# A Minibinder Against Achromobacter Response Regulator 12

The binder covers a surface of Achromobacter response regulator 12 where exposed helical side chains meet a proline-rich hydrophobic loop and a cluster of acids. All structures and binding outcomes here are computed predictions, not measurements.

Target: MMNAENLSVEQTTILIVEDDETARWLLGEILAGEGYAVFEASNADEAMRRLTECPEIRMVISDIEMPGSMDGLEMAILIHRRSPNIGMLLTSGRRVPAAYNLPPGVRFIPKPWLPQDLIREIEALLVPEN

Starting binder: SRRFTIRYILALAIEKRREYLRENPEKAGSKEQDLEELLKALAEVAEEYGFSEEDKEAAREHLREIPKKIEKRRQ

Predicted complex (target, then binder):
């Protein structure tokens, strides 16, 4: 039987998708402060590449409004289809998506978020089966 | 906590600036100009929401450090 230190909680890895570098840094700082490992992407194409390169990513936090080939809601639908076990947290300062448009395992928090509300939404998505 | 307050001030300022640029895309500038505009947005949200001068100054200091930390990470 391993001791408690050897059974320490593995660090959960979250991918941030945010085109604004200041916003991306702030979000990464908040998540790192809560003990998460953080990867970053500035658009959906980079995010999909990171997901392929880093199978340890358990969750994605993304703006809905971002430049490039697809927006965050389109990306969430694609990720859900390919890897339904990855949790998704979408955020927007402009749109509030109707709940019926969100795949299972996809949640939404409006901007500007309170840091404690952000953390609560992340924890809700990460509730383990076992 | 004071850390959550500072981070909330930053989130408010960033979103205020992003909304402004969304409606006024011709007002986008250099990274240096963007920092100045973010500091102005921070001052505006701090006044609007009634944050203390101590929290405002701490948030301003934090915001100034972000570009430096980003650059250091790239090295």
């Amino acid at each position: 039987m391993m001791n408690a230190e050897n059974l320490s909680v593995e660090q959960t890895t979250i991918l941030i998708v945010e085109d604004d570098e200041t916003a991306r840094w702030l979000l990464g700082e908040i998540l790192a402060g809560e003990g998460y490992a953080v990867f970053e992407a500035s658009n959906a194409d980079e995010a999909m590449r990171r997901l392929t390169e880093c199978p340890e990513i358990r969750m994605v936090i993304s703006d809905i409004e971002m430049p490039g080939s697809m927006d965050g809601l389109e990306m969430a639908i694609l990720i859900h289809r390919r890897s339904p076990n990855i949790g998704m947290l979408l955020t927007s300062g402009r749109r509030v998506p109707a709940a019926y448009n969100l795949p299972p395992g996809v949640r939404f928090i409006p901007k500007p978020w309170l840091p404690q509300d952000l953390i609560r939404e992340i924890e809700a998505l990460l509730v383990p089966e076992n | 906590s004071r850390r959550f307050t500072i981070r909330y001030i930053l989130a408010l300022a960033i979103e205020k600036r992003r909304e402004y640029l969304r409606e006024n895309p011709e007002k986008a500038g250099s990274k240096e100009q963007d920092l100045e505009e973010l500091l102005k947005a921070l001052a505006e949200v701090a006044e609007e929401y009634g944050f203390s001068e101590e929290d405002k100054e701490a948030a301003r200091e934090h915001l100034r450090e972000i570009p430096k930390k980003i650059e250091k990470r790239r090295q």

The binder's first helix runs along target Leu26 and the stretch from Lys111 to Pro115, reaching the acids Glu18, Asp19 and Asp63. Its third helix lies over target Trp25 and Glu29. Each variant is compared with the parent sequence, the best design so far.

## H62K

With H62K in place, the binder is predicted to bind worse. Binder His62, in the third helix, hydrogen-bonds to target Glu29. Lysine could pair with that acid but here settles against Trp25, and the lost polar contact may explain the cost.

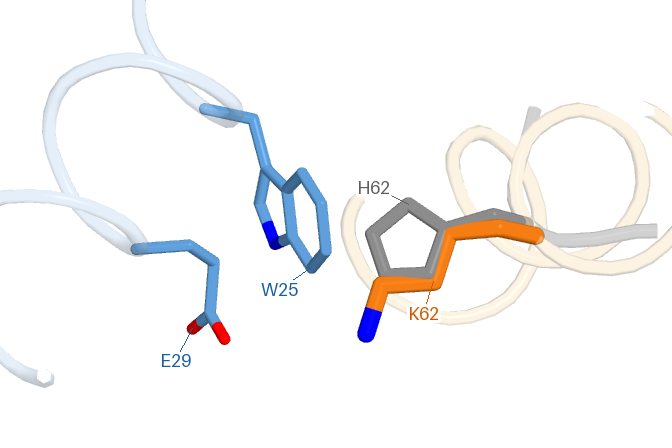
H62K near target Trp25 and Glu29, with the old side chain gray, the new one orange and target residues blue, as in all close-ups. In every panel, a dashed line is a polar contact in that particular model; only those that persist from model to model count as bonds in the text.

## Y8W, R22W and R73N

These changes are predicted to weaken binding greatly. In the first helix, Trp8 loses tyrosine's contact with target Trp113, while Trp22 rests against target Glu65 and Arg94. In the third, neutral Asn73 gives up the salt bridge to target Glu40 and only grazes Trp25. No single change can be blamed.

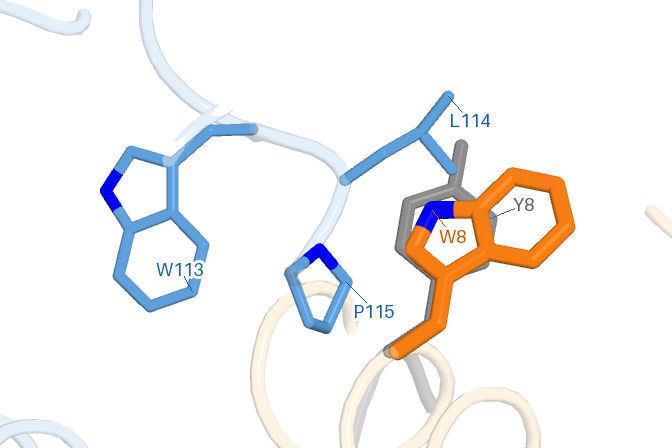
Y8W beside target Trp113, Leu114 and Pro115.

## I66M

For predicted binding, I66M is harmful. Methionine keeps isoleucine's third-helix contacts with target Thr22 and Trp25, but binder Arg7 and His62 lose their polar bonds to target Glu29. A flexible side chain may brace this helix less well than a branched one.

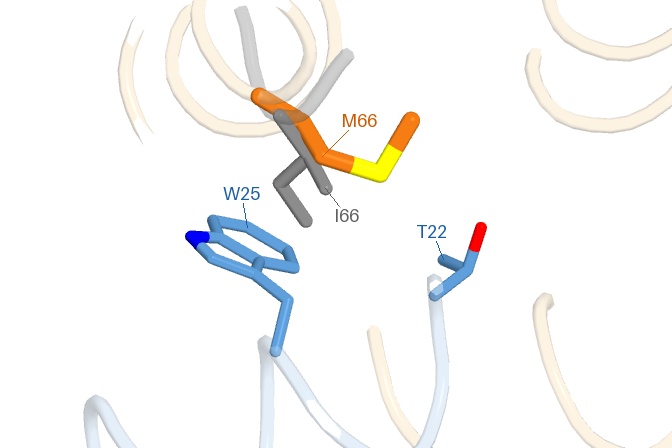
I66M beside target Thr22 and Trp25.

## R7N

With R7N in place, the modeled binder binds better. Arg7, in the first helix, touches target Leu26 and Ile30 and forms a salt bridge with Glu29. The shorter asparagine sits against Ile30 and Pro115, while binder Ile14 picks up Leu26 and binder Lys69 pairs with Glu29. Neighbors thus appear able to cover arginine's roles. R7N joins the parent sequence.

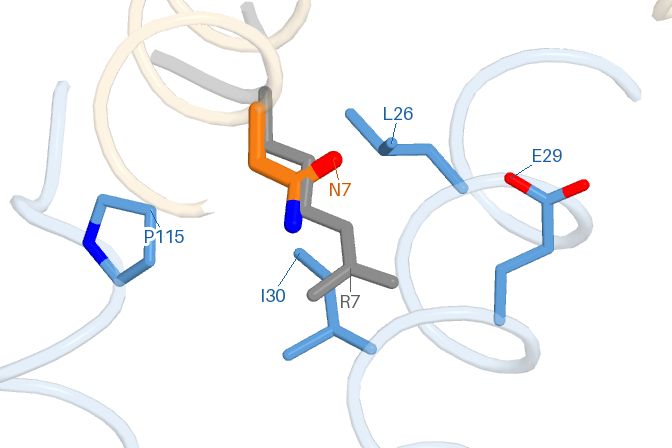
R7N among target Leu26, Glu29, Ile30 and Pro115.

## I14F, K69Y and I70R

This combination is predicted to weaken binding sharply. In the parent sequence, Ile14 fits against target Thr22, Ala23 and Leu26, Lys69 against Trp25 and Glu29, and Ile70 against Glu21 and Trp25. Added bulk and shifted charges could disturb both helices, but the variant has no reliable bound structure to show how.

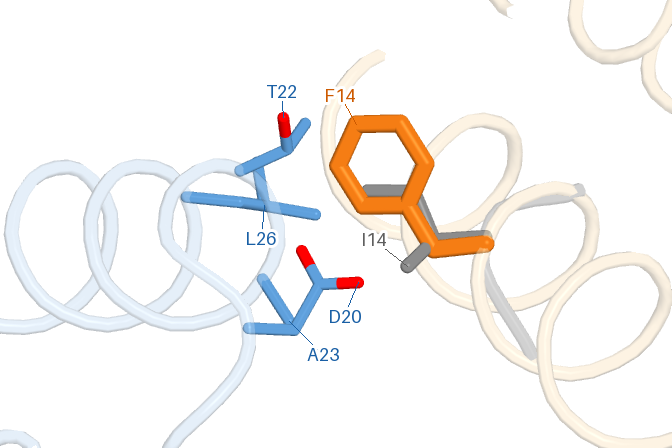
The I14F site with target Asp20, Thr22, Ala23 and Leu26.

## N7S, R22V and K31S

For computed binding, these changes are very harmful. Ser7 keeps target Ile30 but no longer reaches Pro115. Val22 removes a positive charge near target Lys111 and touches Arg94, while Ser31, in the second helix, loses a marginal contact with target Glu21. These modest differences do not explain so large a decline.

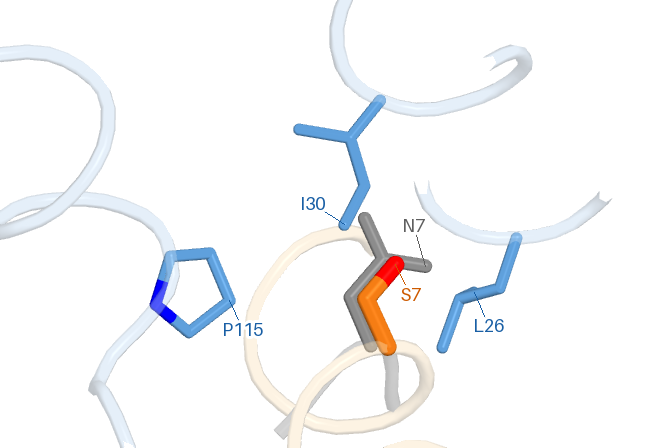
N7S near target Leu26, Ile30 and Pro115.

## E15D, R22A and L63I

With these changes in place, the binder is expected to bind far worse. Glu15, in the first helix, forms a salt bridge with target Lys111; aspartate, one carbon shorter, hardly reaches it. Ala22 and third-helix Ile63 make no lasting contact. Binder His62 and Lys69 also release target Glu29, although Arg73 takes it up. Reach may matter as much as charge, but E15D is not tested alone.

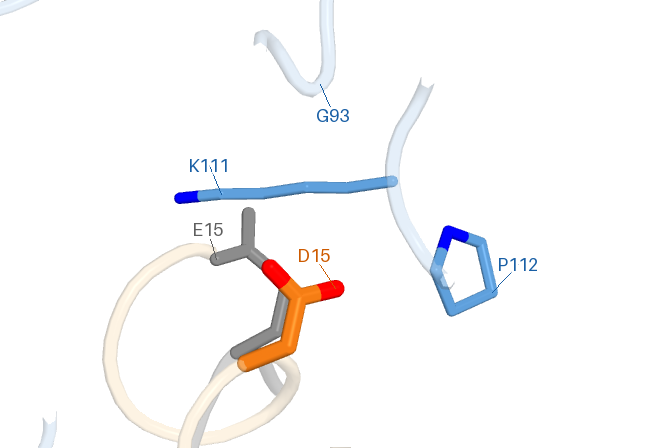
E15D near target Gly93, Lys111 and Pro112.

## Y8E, R18E and E19K

These first-helix changes weaken predicted binding. Binder Arg18 pairs with target Glu18, Asp19 and Asp63. Its glutamate replacement gains a salt bridge to Lys111 but faces the like charges of target Glu18 and Asp20, probably a poor trade. Binder Glu8 loses target Trp113, and Lys19 loses a faint contact with target Gly93.

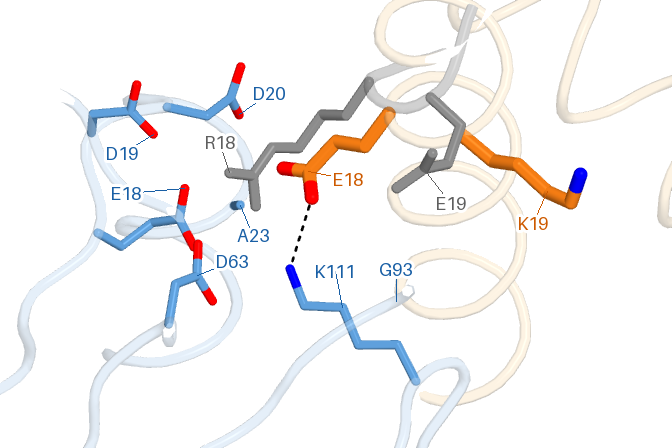
R18E and E19K near target Glu18, Asp19, Asp20, Asp63 and Lys111.

## I66M with Asn7 present

For modeled binding, I66M is harmful in this background too. Methionine again contacts target Thr22 and Trp25, and binder His62 again loses its hydrogen bond to Glu29. The repetition suggests that shape at position 66 influences the neighboring turn of helix.

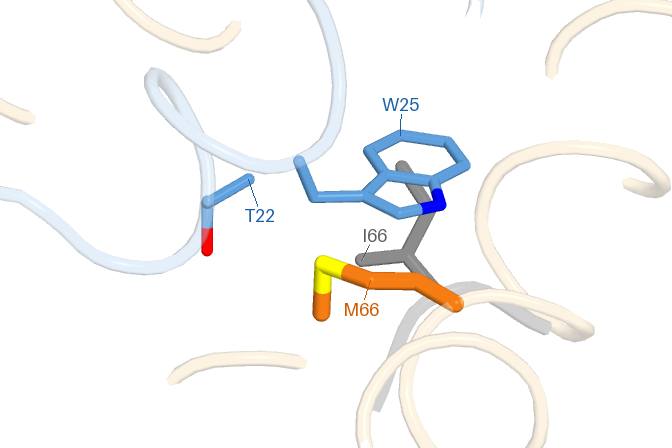
I66M against target Thr22 and Trp25.

## D34L

With D34L in place, predicted binding is far worse. Asp34, in the second helix, has no stable target contact, and leucine only brushes target Thr22. Binder Arg17 gains a salt bridge to target Asp20, but His62 and Lys69 both lose Glu29. The effect seems indirect, perhaps through altered packing between the binder's helices.

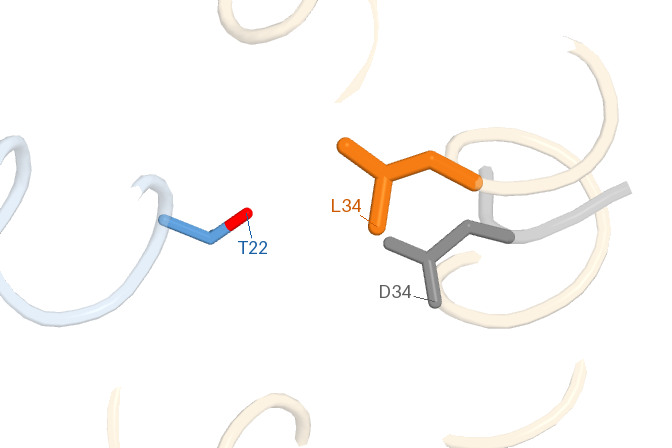
D34L near target Thr22.

## R3N, R22G and L63F

This set is predicted to weaken binding greatly. None of the new residues holds a target contact, and target Glu29 again exchanges binder His62 and Lys69 for Arg73. Glycine may destabilize the first helix and phenylalanine may crowd the third, but their effects cannot be separated.

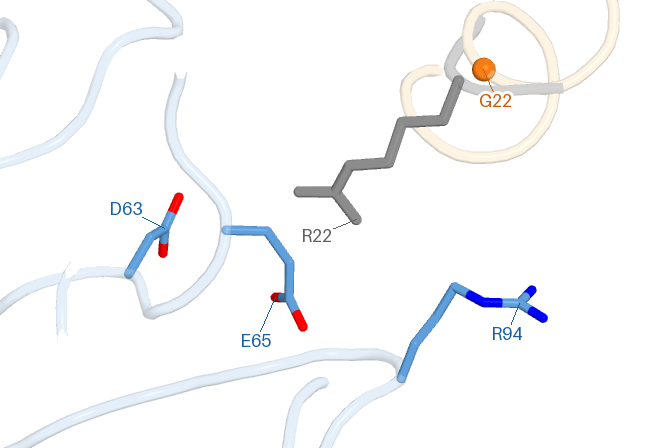
R22G near target Asp63, Glu65 and Arg94.

## Y8P, A11W and L12W

For predicted binding, these first-helix changes are very harmful. Of tyrosine's partners on the target, Pro8 retains only Leu114. Trp11 extends alanine's contact with target Trp113 to Leu26 and Leu27, while Trp12 stays on Pro112. Proline's tendency to break helices, or crowding by the tryptophans, may outweigh the added contact.

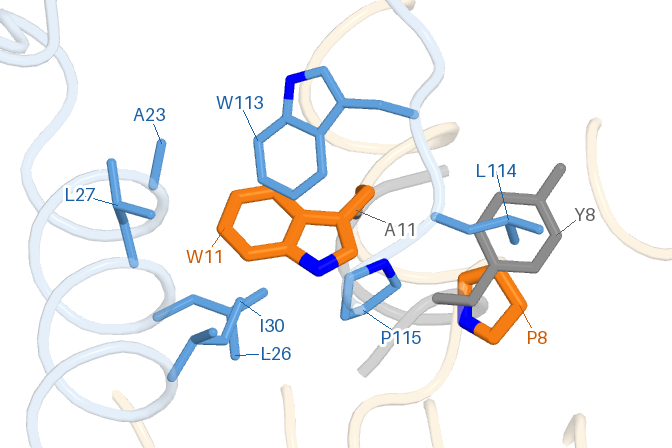
A11W and Y8P near target Leu26, Leu27, Trp113, Leu114 and Pro115.

## A11G

With A11G in place, the binder is predicted to bind about the same. Removing the methyl group loses target Trp113 and leaves only a glancing contact with Leu26, which binder Asn7 now also touches. Alanine's contact therefore seems dispensable. The parent sequence keeps Ala11.

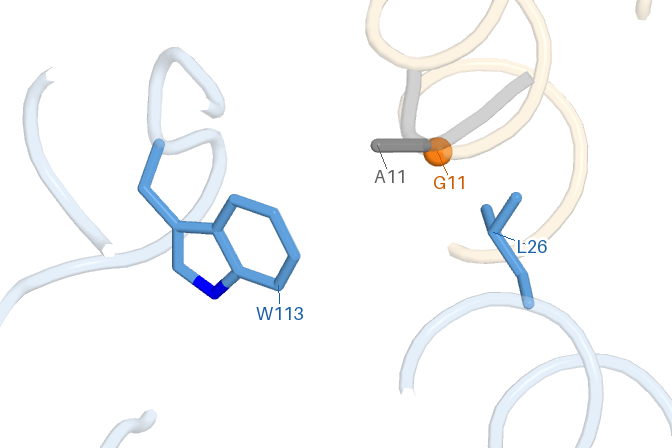
A11G near target Leu26 and Trp113.

## F4Y, E15L and I66S

Together these changes sharply weaken computed binding. Tyr4 adds a hydroxyl to a first-helix ring that lies on target Pro115, Gln116 and Ile119. Leu15 cannot form a salt bridge with target Lys111, and Ser66 offers little nonpolar surface to target Trp25. No dependable complex emerges, so each explanation remains conjecture.

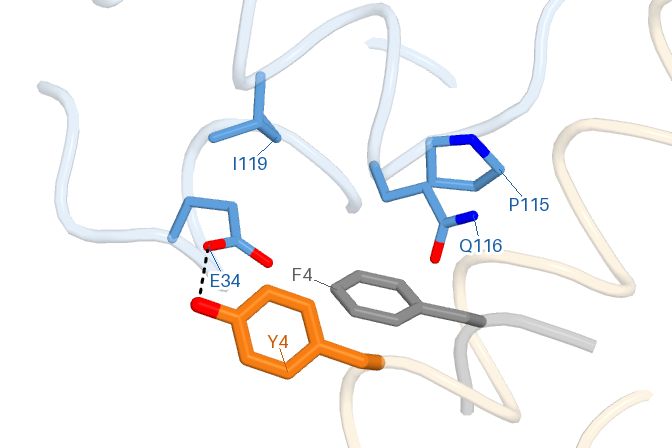
The F4Y site with target Glu34, Pro115, Gln116 and Ile119.

## A11V, E36K and H62K

For predicted binding, this combination is beneficial. Val11 keeps target Trp113 and adds Pro112, while Lys36, in the second helix, stays off the interface. Lys62 replaces histidine's hydrogen bond to target Glu29 with a salt bridge. Binder Arg17 also pairs with target Asp20, and Leu38 meets Thr22.

H62K alone missed Glu29 in the starting design, so its effect appears to depend on context. No change earns separate credit, and all three enter the parent sequence.

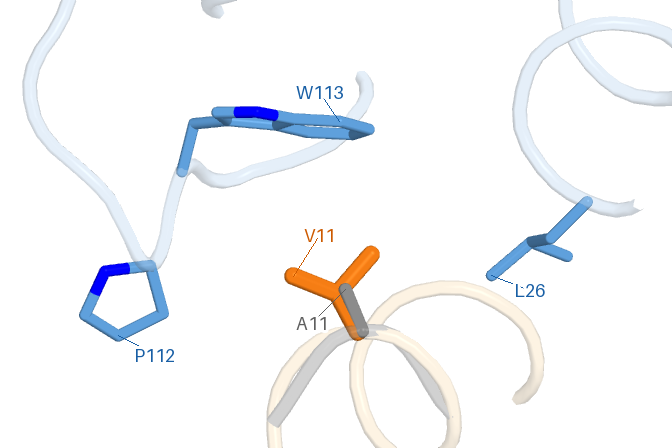
A11V among target Leu26, Pro112 and Trp113.

## V11M

With V11M in place, the binder is expected to bind worse. Methionine retains target Pro112 and Trp113, but binder Arg17 loses Asp20 and Leu38 loses Thr22. The longer side chain may shift how the binder sits.

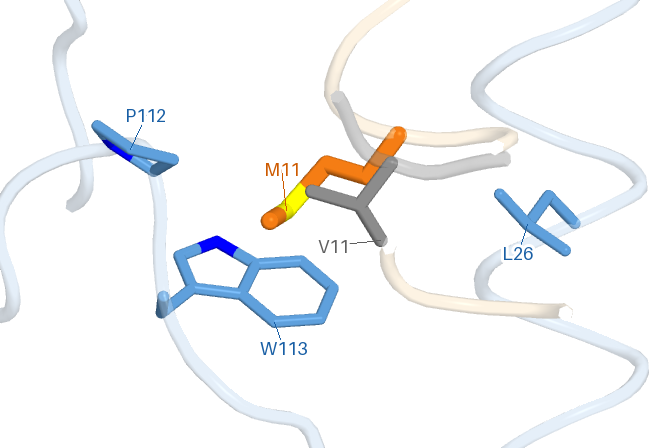
V11M among target Leu26, Pro112 and Trp113.

## What this target wants

The best design carries R7N, A11V, E36K and H62K, and is predicted to bind far better than the starting binder.

Final binder: SRRFTINYILVLAIEKRREYLRENPEKAGSKEQDLKELLKALAEVAEEYGFSEEDKEAAREKLREIPKKIEKRRQ

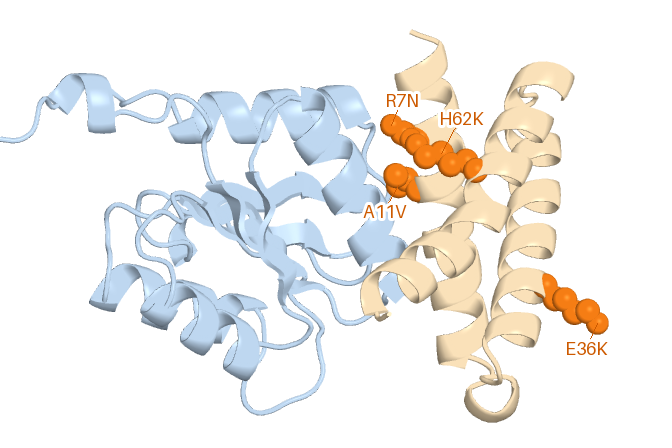
The final complex, with the target pale blue, the binder pale orange and the changed side chains as orange spheres.

The predictions favor a first helix that lays aromatic Phe4 and Tyr8 and aliphatic Leu10, Leu12 and Ile14 across the target's hydrophobic patch, around Leu26 and Pro112 to Pro115. Binder position 7 does better with asparagine than arginine, and position 11 suits a compact residue such as valine. In the third helix, Ile66 and Ile70 cover target Trp25, with isoleucine preferred to methionine at 66.

Complementary charges border this core. Binder Glu15 reaches target Lys111, Arg17 and Arg18 meet the acidic cluster, Lys62 and Lys69 hold Glu29, and Arg73 and Arg74 pair with Glu40 and Glu21.

The predictions disfavor bulk at binder position 11, leucine at 34, and changes that cost the third helix its hold on target Glu29. Shortening Glu15, reversing the charge of Arg18, replacing Arg22 and placing proline in the first helix also appear unwise, though each is seen only alongside other changes.